# Designing a nanobody against an Actinomycetes transcriptional regulator

The target is a transcriptional regulator from Actinomycetes, or possibly one domain of it: MAADEPRPAPPGAGYAANRPYFVADTLDDLHGPTSGVVHLDARLDWSGEPVYDLDDPIELAYLYEVVLREGSRHEEFARWLDRPTLIRLWPTLFLPARVRALWERTFPVLAHEAPRTAAAG

Starting nanobody, numbered sequentially along its chain: QVQLVESGGGLVQAEGSLRLSCLVSGDLILYGQLGWYRQAPGKQREFVARILSDTSKRYADSVRGRFTISKDNSKKTLYLQMGSLQPEDTAVYYCRLIPFGDYWGQGTQVTVSS

Backbone model:
């Protein structure tokens, strides 16, 4: 047999549930880039290819998802997120439930949007 | 729970081709970054390719032009089409789902003979 039975990947809920999540101090400082090609910090993106084209809506949303999950300091959120863009994208971002809850509790403007997409558990 | 199941590996002659598949159980193929990584004996695991969408694909320099990553969301399957294979491509190939946890498959062996 060339391969054993597939083993389950570590549960996504385990990783998401077992780490701390953080929130910006204020949305008013969020003036990050809104277009063009950017290079995300290696601390935030462990894919090995941290290059994103913000003019591609899918790459823009993904960068926001990464920053929101992996950011640990106000300065990181302020560097990469733009307030109007964050508010516009928020309903469609795929985020761990704890991240979505934390940010919506802290910034009620985010909770005014249409029903959000599925979130990891 | 999420499981990743690689298949399609095997023994192939240099300059040959293989297509690897990774079946993603659950709903997560629509989210996050899907990618392929490989590890040759005695070496560190290295990035091969990743995909966010049909227009957002990235490749390691060592495979650019020879390998193509793709996915089929309806079949919940990630693919790696490997062409112009060389002995240096011999490795265990892993699919990976980032983020939402760091999910890896068990790997599929690719062996390229000279």
């Amino acid at each position: 047999m060339a391969a054993d039975e597939p083993r389950p990947a570590p549960p996504g809920a385990g990783y998401a549930a077992n780490r701390p999540y953080f929130v910006a101090d204020t949305l008013d400082d969020l003036h990050g880039p809104t277009s063009g090609v950017v290079h995300l910090d290696a601390r935030l993106d462990w894919s090995g290819e941290p290059v994103y084209d913000l003019d591609d809506p899918i790459e823009l949303a993904y960068l926001y998802e990464v920053v929101l999950r992996e950011g640990s300091r106000h300065e990181e959120f302020a560097r990469w997120l733009d307030r109007p863009t964050l508010i516009r994208l928020w309903p469609t971002l795929f985020l761990p439930a704890r991240v979505r809850a934390l940010w919506e509790r802290t910034f009620p403007v985010l909770a005014h949007e249409a029903p959000r997409t599925a979130a990891a558990g | 729970q999420v499981q990743l199941v690689e298949s399609g590996g095997g023994l192939v002659q240099a300059e040959g081709s293989l297509r690897l598949s990774c079946l993603v159980s659950g709903d997560l193929i629509l989210y996050g970054q899907l990618g392929w990584y490989r590890q040759a004996p005695g070496k560190q695991r290295e990035f091969v390719a990743r995909i966010l969408s049909d227009t957002s694909k990235r490749y390691a320099d060592s495979v650019r032009g020879r390998f193509t990553i793709s996915k089929d969301n309806s079949k919940k399957t990630l693919y790696l089409q490997m062409g112009s294979l060389q002995p240096e491509d011999t490795a265990v190939y892993y699919c990976r789902l980032i983020p939402f946890g760091d999910y890896w498959g068990q790997g599929t062996q690719v062996t390229v003979s000279s």

Every structure and change in binding described here is a computed prediction, not a measurement.

## 1. What does Q33L in the binder's CDR1 do?

Result: The candidate ranks better and becomes the parent. Q33 hydrogen-bonds to target Y62 and packs against it. Leucine gives up that bond, keeps the packing and also reaches target S47, which suggests that the site suits a nonpolar side chain. The gain comes even though binder R58 loses its bond to the target's V51 backbone and binder Y103 leaves target A9 and P10.

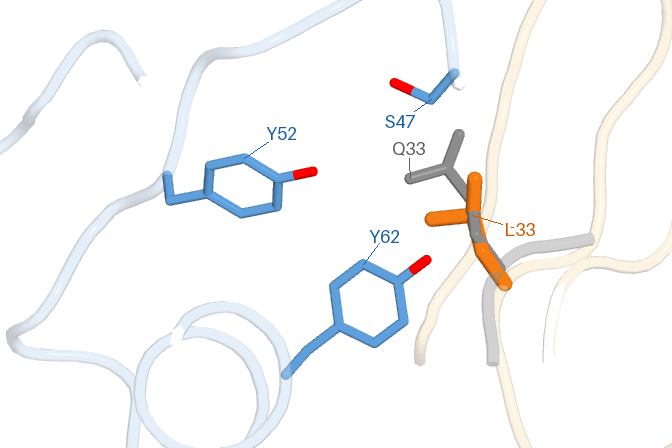
Q33L beside target S47, Y52 and Y62, with the old side chain gray, the new one orange and the target's residues blue. Only one of the repeated predictions is pictured each time, with dashes for its possible hydrogen bonds; the text counts only contacts that most of the models share.

## 2. How do Y31M, L52W, I98N and P99E fare together?

Result: They rank far worse. In the parent, binder Y31 rests on target F94, L52 on target E59 and Y62, and I98 on target S47, while the P99 backbone bonds to target R69. The candidate cannot be placed reliably on the target, and no single replacement can be blamed.

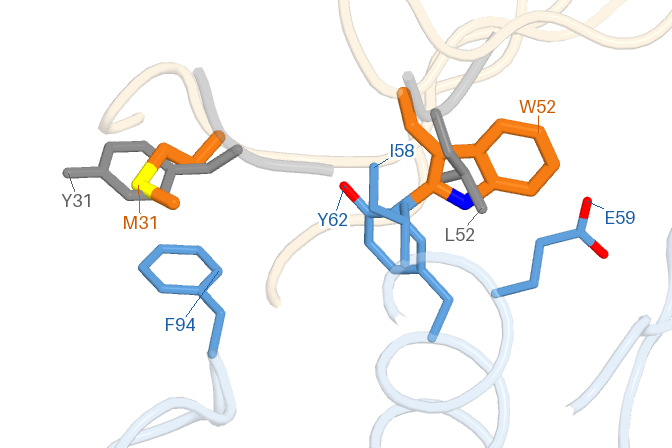
L52W and Y31M with target I58, E59, Y62 and F94.

## 3. What is the effect of I98M in CDR3?

Result: Predicted affinity decreases. Isoleucine lies against target S47, whereas methionine meets target W46. The binder shifts, and its framework residue Y37 stops packing on S47. A branched side chain may hold this arrangement better than a longer, flexible one.

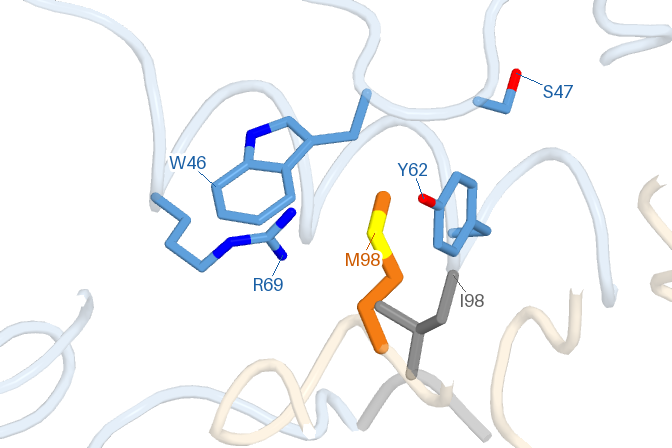
I98M with target W46, S47, Y62 and R69.

## 4. What happens with Y31L, S53E, T55I and F100Y?

Result: The candidate ranks far worse, and its position on the target is uncertain. The replacements alter two binder rings that touch target F94 and remove the T55 hydroxyl that bonds to target D56. They also put a charge at position 53, which grazes target I58. Any of these could contribute.

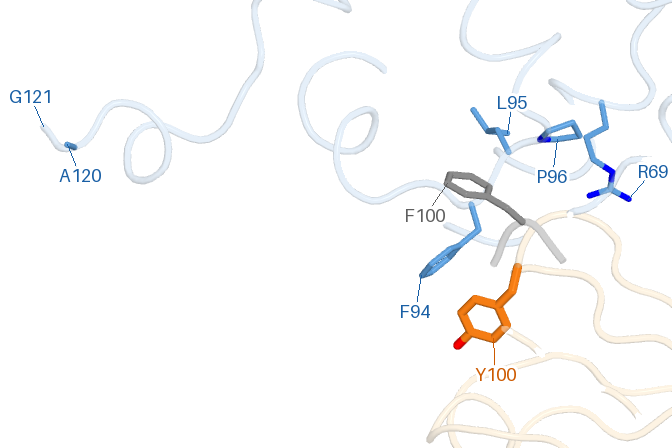
F100Y with target R69, F94, L95, P96, A120 and G121.

## 5. How does L52I in CDR2 compare with the parent?

Result: It ranks worse. Leucine contacts target E59 and Y62, while isoleucine contacts I58 and Y62. Binder R58 regains its bond to the target's V51 backbone, but this does not compensate. Both side chains are nonpolar and equal in size, so shape probably matters against this helix.

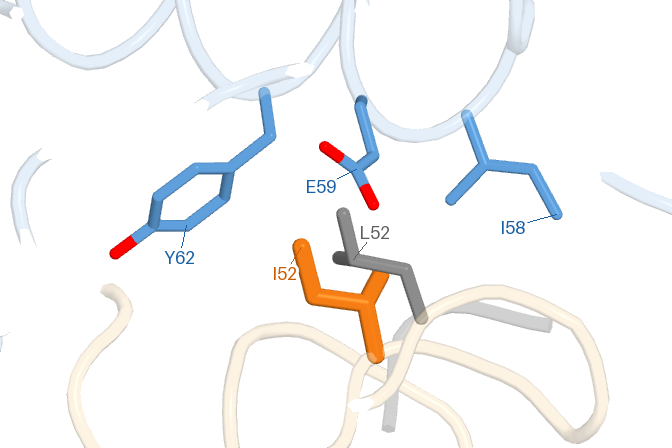
L52I with target I58, E59 and Y62.

## 6. What follows from combining L33E, D54P, T55K and P99F?

Result: Predicted affinity decreases sharply, and no dependable binding arrangement emerges. In the parent, binder L33 packs against target S47 and Y62, T55 bonds to target D56, the P99 backbone bonds to target R69, and D54 has no steady partner. Burying a charge at position 33 could be costly, but that effect is not isolated.

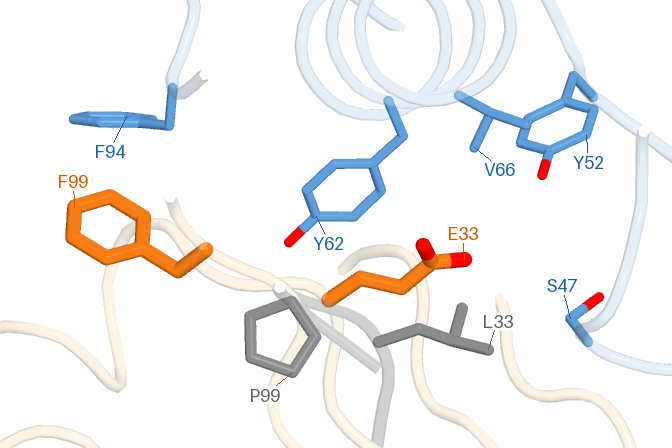
L33E and P99F with target S47, Y52, Y62, V66 and F94.

## 7. What does R58Q in CDR2 do?

Result: This candidate ranks far worse. Arginine lies along target E49 and forms a salt bridge with target E59. With the shorter, neutral glutamine, the binder has no reliable placement. A long, positive side chain appears to anchor it to this acidic patch.

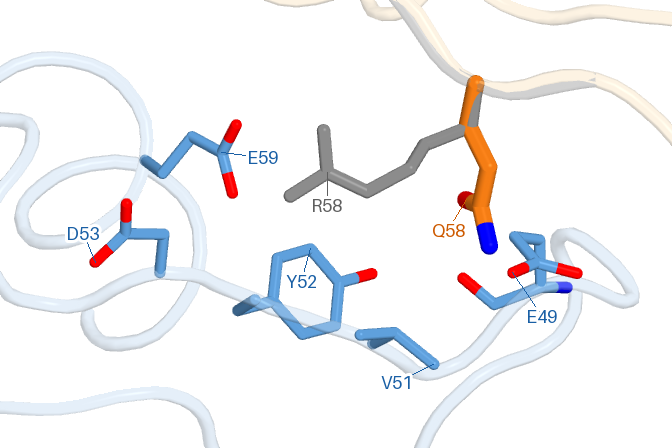
R58Q, laid onto the parent's pose, with target E49, V51, Y52, D53 and E59.

## 8. How does L33S in CDR1 fare?

Result: There is a large decrease in predicted affinity. Leucine packs against target S47 and Y62, whereas the serine candidate is modelled too uncertainly to assign contacts. Small, polar serine probably leaves this space underfilled.

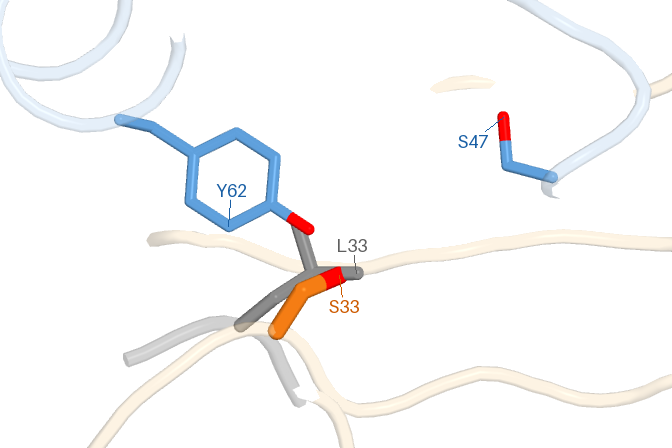
L33S with target S47 and Y62.

## 9. What changes with Y31R in CDR1?

Result: Predicted affinity increases, and the candidate becomes the parent. Like tyrosine, arginine rests on target F94, and it adds a hydrogen bond to the target's T92 backbone. Elsewhere, binder R50 meets target Y52, R58 recovers its bond to the target's V51 backbone, and I98 leaves target S47. The gain may come from arginine's reach or from these wider adjustments.

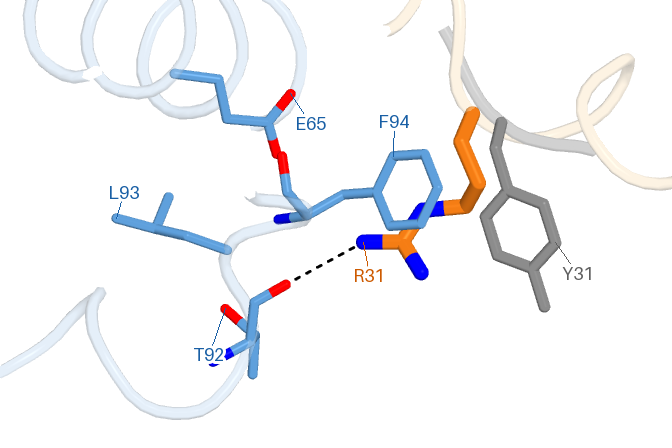
Y31R with target E65, T92, L93 and F94.

## 10. What does F100Y in CDR3 do on its own?

Result: It ranks worse. Phenylalanine sits against the target loop of F94, L95 and P96, and tyrosine keeps only F94 and P96. Binder L33 also loses target S47, and binder Y103 loses target G12. The added hydroxyl seems a poor match for this nonpolar patch.

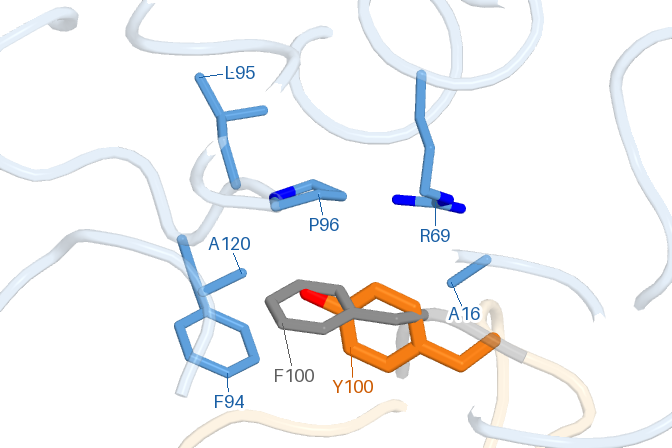
F100Y with target A16, R69, F94, L95, P96 and A120.

## 11. What is the effect of S56W in CDR2?

Result: Predicted affinity decreases. Tryptophan still packs against target E59, but trades serine's hydrogen bond to E59 for one to the target's V51 backbone. Binder R50 switches its backbone partner from V51 to target S47 and leaves target Y52, while binder Y37 loses its packing on S47. The bulky ring may be disturbing its neighbours.

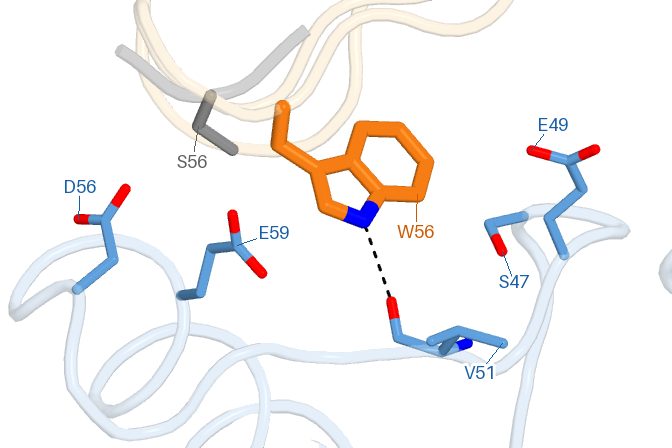
S56W with target S47, E49, V51, D56 and E59.

## 12. How does G101D in CDR3 compare with the parent?

Result: The candidate ranks better and is carried forward. Glycine only brushes target G12, Y15 and W46. Aspartate hydrogen-bonds to the backbone of target Y15 and A16 and packs against A16, while binder P99 gains contact with target F94. A carboxylate readily accepts bonds from backbone NH groups, which plausibly explains the gain.

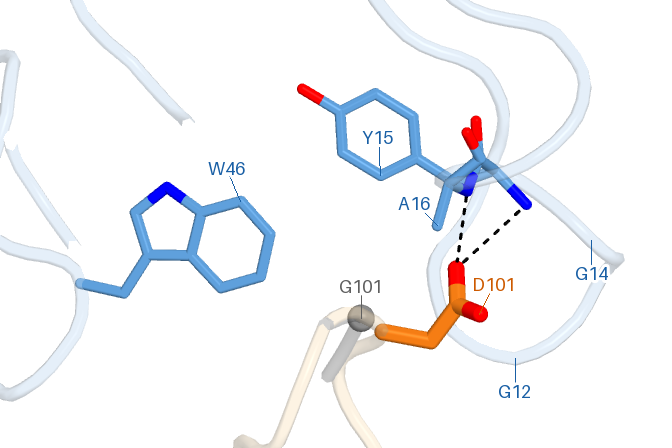
G101D with target G12, G14, Y15, A16 and W46.

## 13. What happens with L30S, D54P, T55S and P99N?

Result: Predicted affinity increases, and all four replacements enter the parent. Binder positions 30 and 54 have no steady target contact before or after. S55 only grazes target D56, to which T55 bonds. N99 keeps the bond from its backbone to target R69 but loses proline's contact with target F94. Binder I98 regains target S47 as L33 loses it. These contacts do not explain the gain, and no one replacement can be credited.

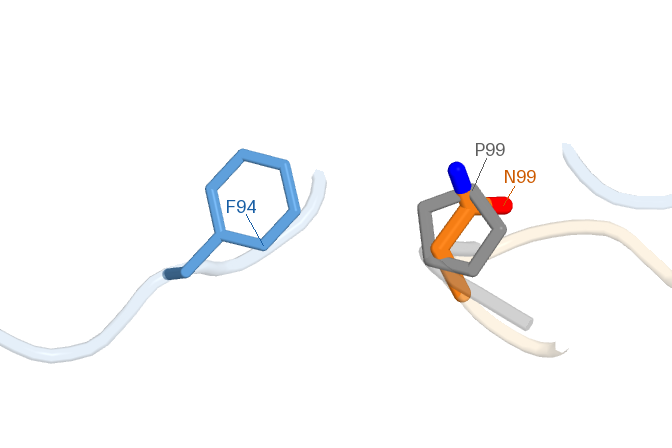
P99N with target F94.

## 14. What does L52Y in CDR2 do?

Result: It ranks far worse. Leucine now touches target I58, E59 and Y62, and tyrosine loses I58. New contacts from binder R50 to target S47 and E49, and from binder D101 to target Y15, do not offset the loss. The ring probably fits the helix surface less well than leucine.

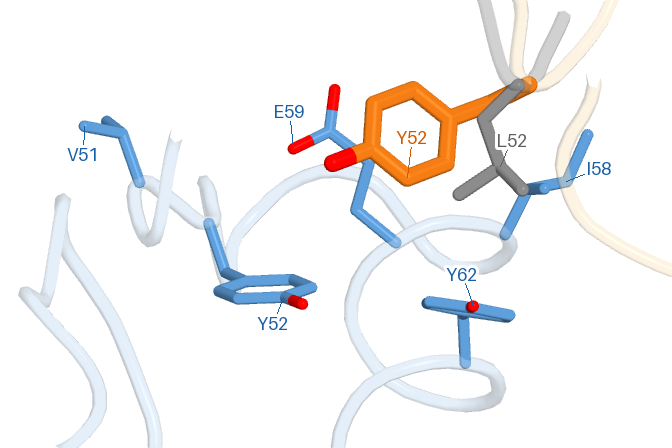
L52Y with target V51, Y52, I58, E59 and Y62.

## 15. How does S56N in CDR2 fare?

Result: Predicted affinity decreases greatly. Asparagine retains serine's hydrogen bond and packing with target E59 and adds a bond to target D56, but binder R58 loses its bond to the target's V51 backbone. As with tryptophan, a larger residue may unsettle a nearby arginine, although the contacts hardly account for so large a drop.

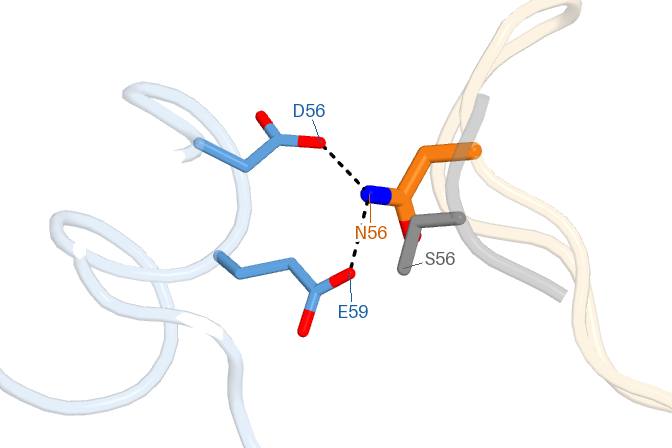
S56N with target D56 and E59.

## 16. What happens when R31Y restores the CDR1 tyrosine?

Result: The candidate ranks about the same, and the parent stays. Both side chains rest on target F94. In this parent, arginine no longer bonds to the target's T92 backbone, which may be why its earlier advantage is gone.

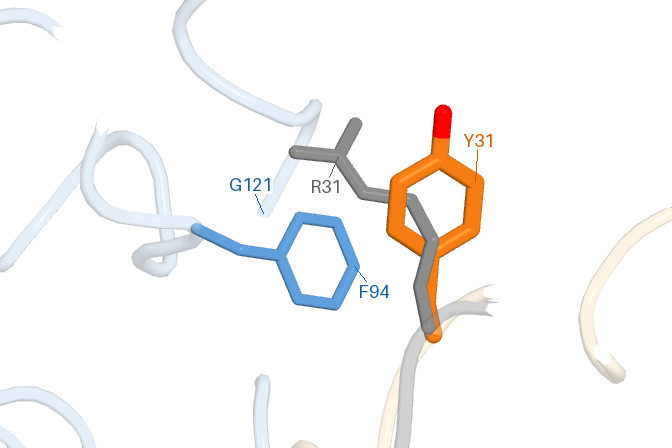
R31Y with target F94 and G121.

## The final design

Candidate 13 is the overall best and ranks far better than the starting nanobody, with a confidently predicted interface. It carries L30S, Y31R, Q33L, D54P, T55S, P99N and G101D.

Final sequence: QVQLVESGGGLVQAEGSLRLSCLVSGDLISRGLLGWYRQAPGKQREFVARILSPSSKRYADSVRGRFTISKDNSKKTLYLQMGSLQPEDTAVYYCRLINFDDYWGQGTQVTVSS

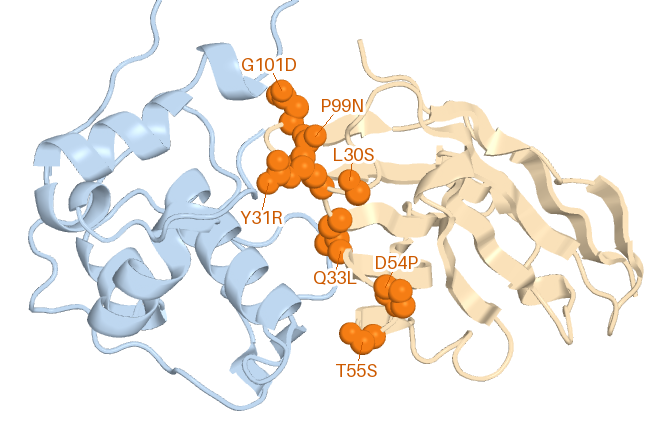
The final complex, with the target pale blue, the binder pale orange and the side chains that differ from the start as orange spheres.

## What this target wants from a binder

Against the target helix bearing I58, E59 and Y62, the predictions favor leucine at binder positions 33 and 52. Glutamine and serine rank worse at 33, as do isoleucine and tyrosine at 52. For target E59, they favor a salt bridge from binder R58 and a hydrogen bond from the small S56. Glutamine at 58 and the larger asparagine or tryptophan at 56 all decrease predicted affinity.

In CDR3, the predictions favor isoleucine over methionine at 98, beside target W46 and S47, and phenylalanine over tyrosine at 100, against target F94, L95 and P96. At 101 they favor aspartate, which bonds to the backbone of target Y15 and A16. In CDR1, position 31 can cover target F94 with either arginine or tyrosine in the final design.

Binder Y37, F47 and R50 also engage the target between S47 and V51, though no candidate tests them. Overall, the predictions favor preserving the close fit of CDR2 and avoiding extra bulk at 52 and 56, even when it brings new hydrogen bonds.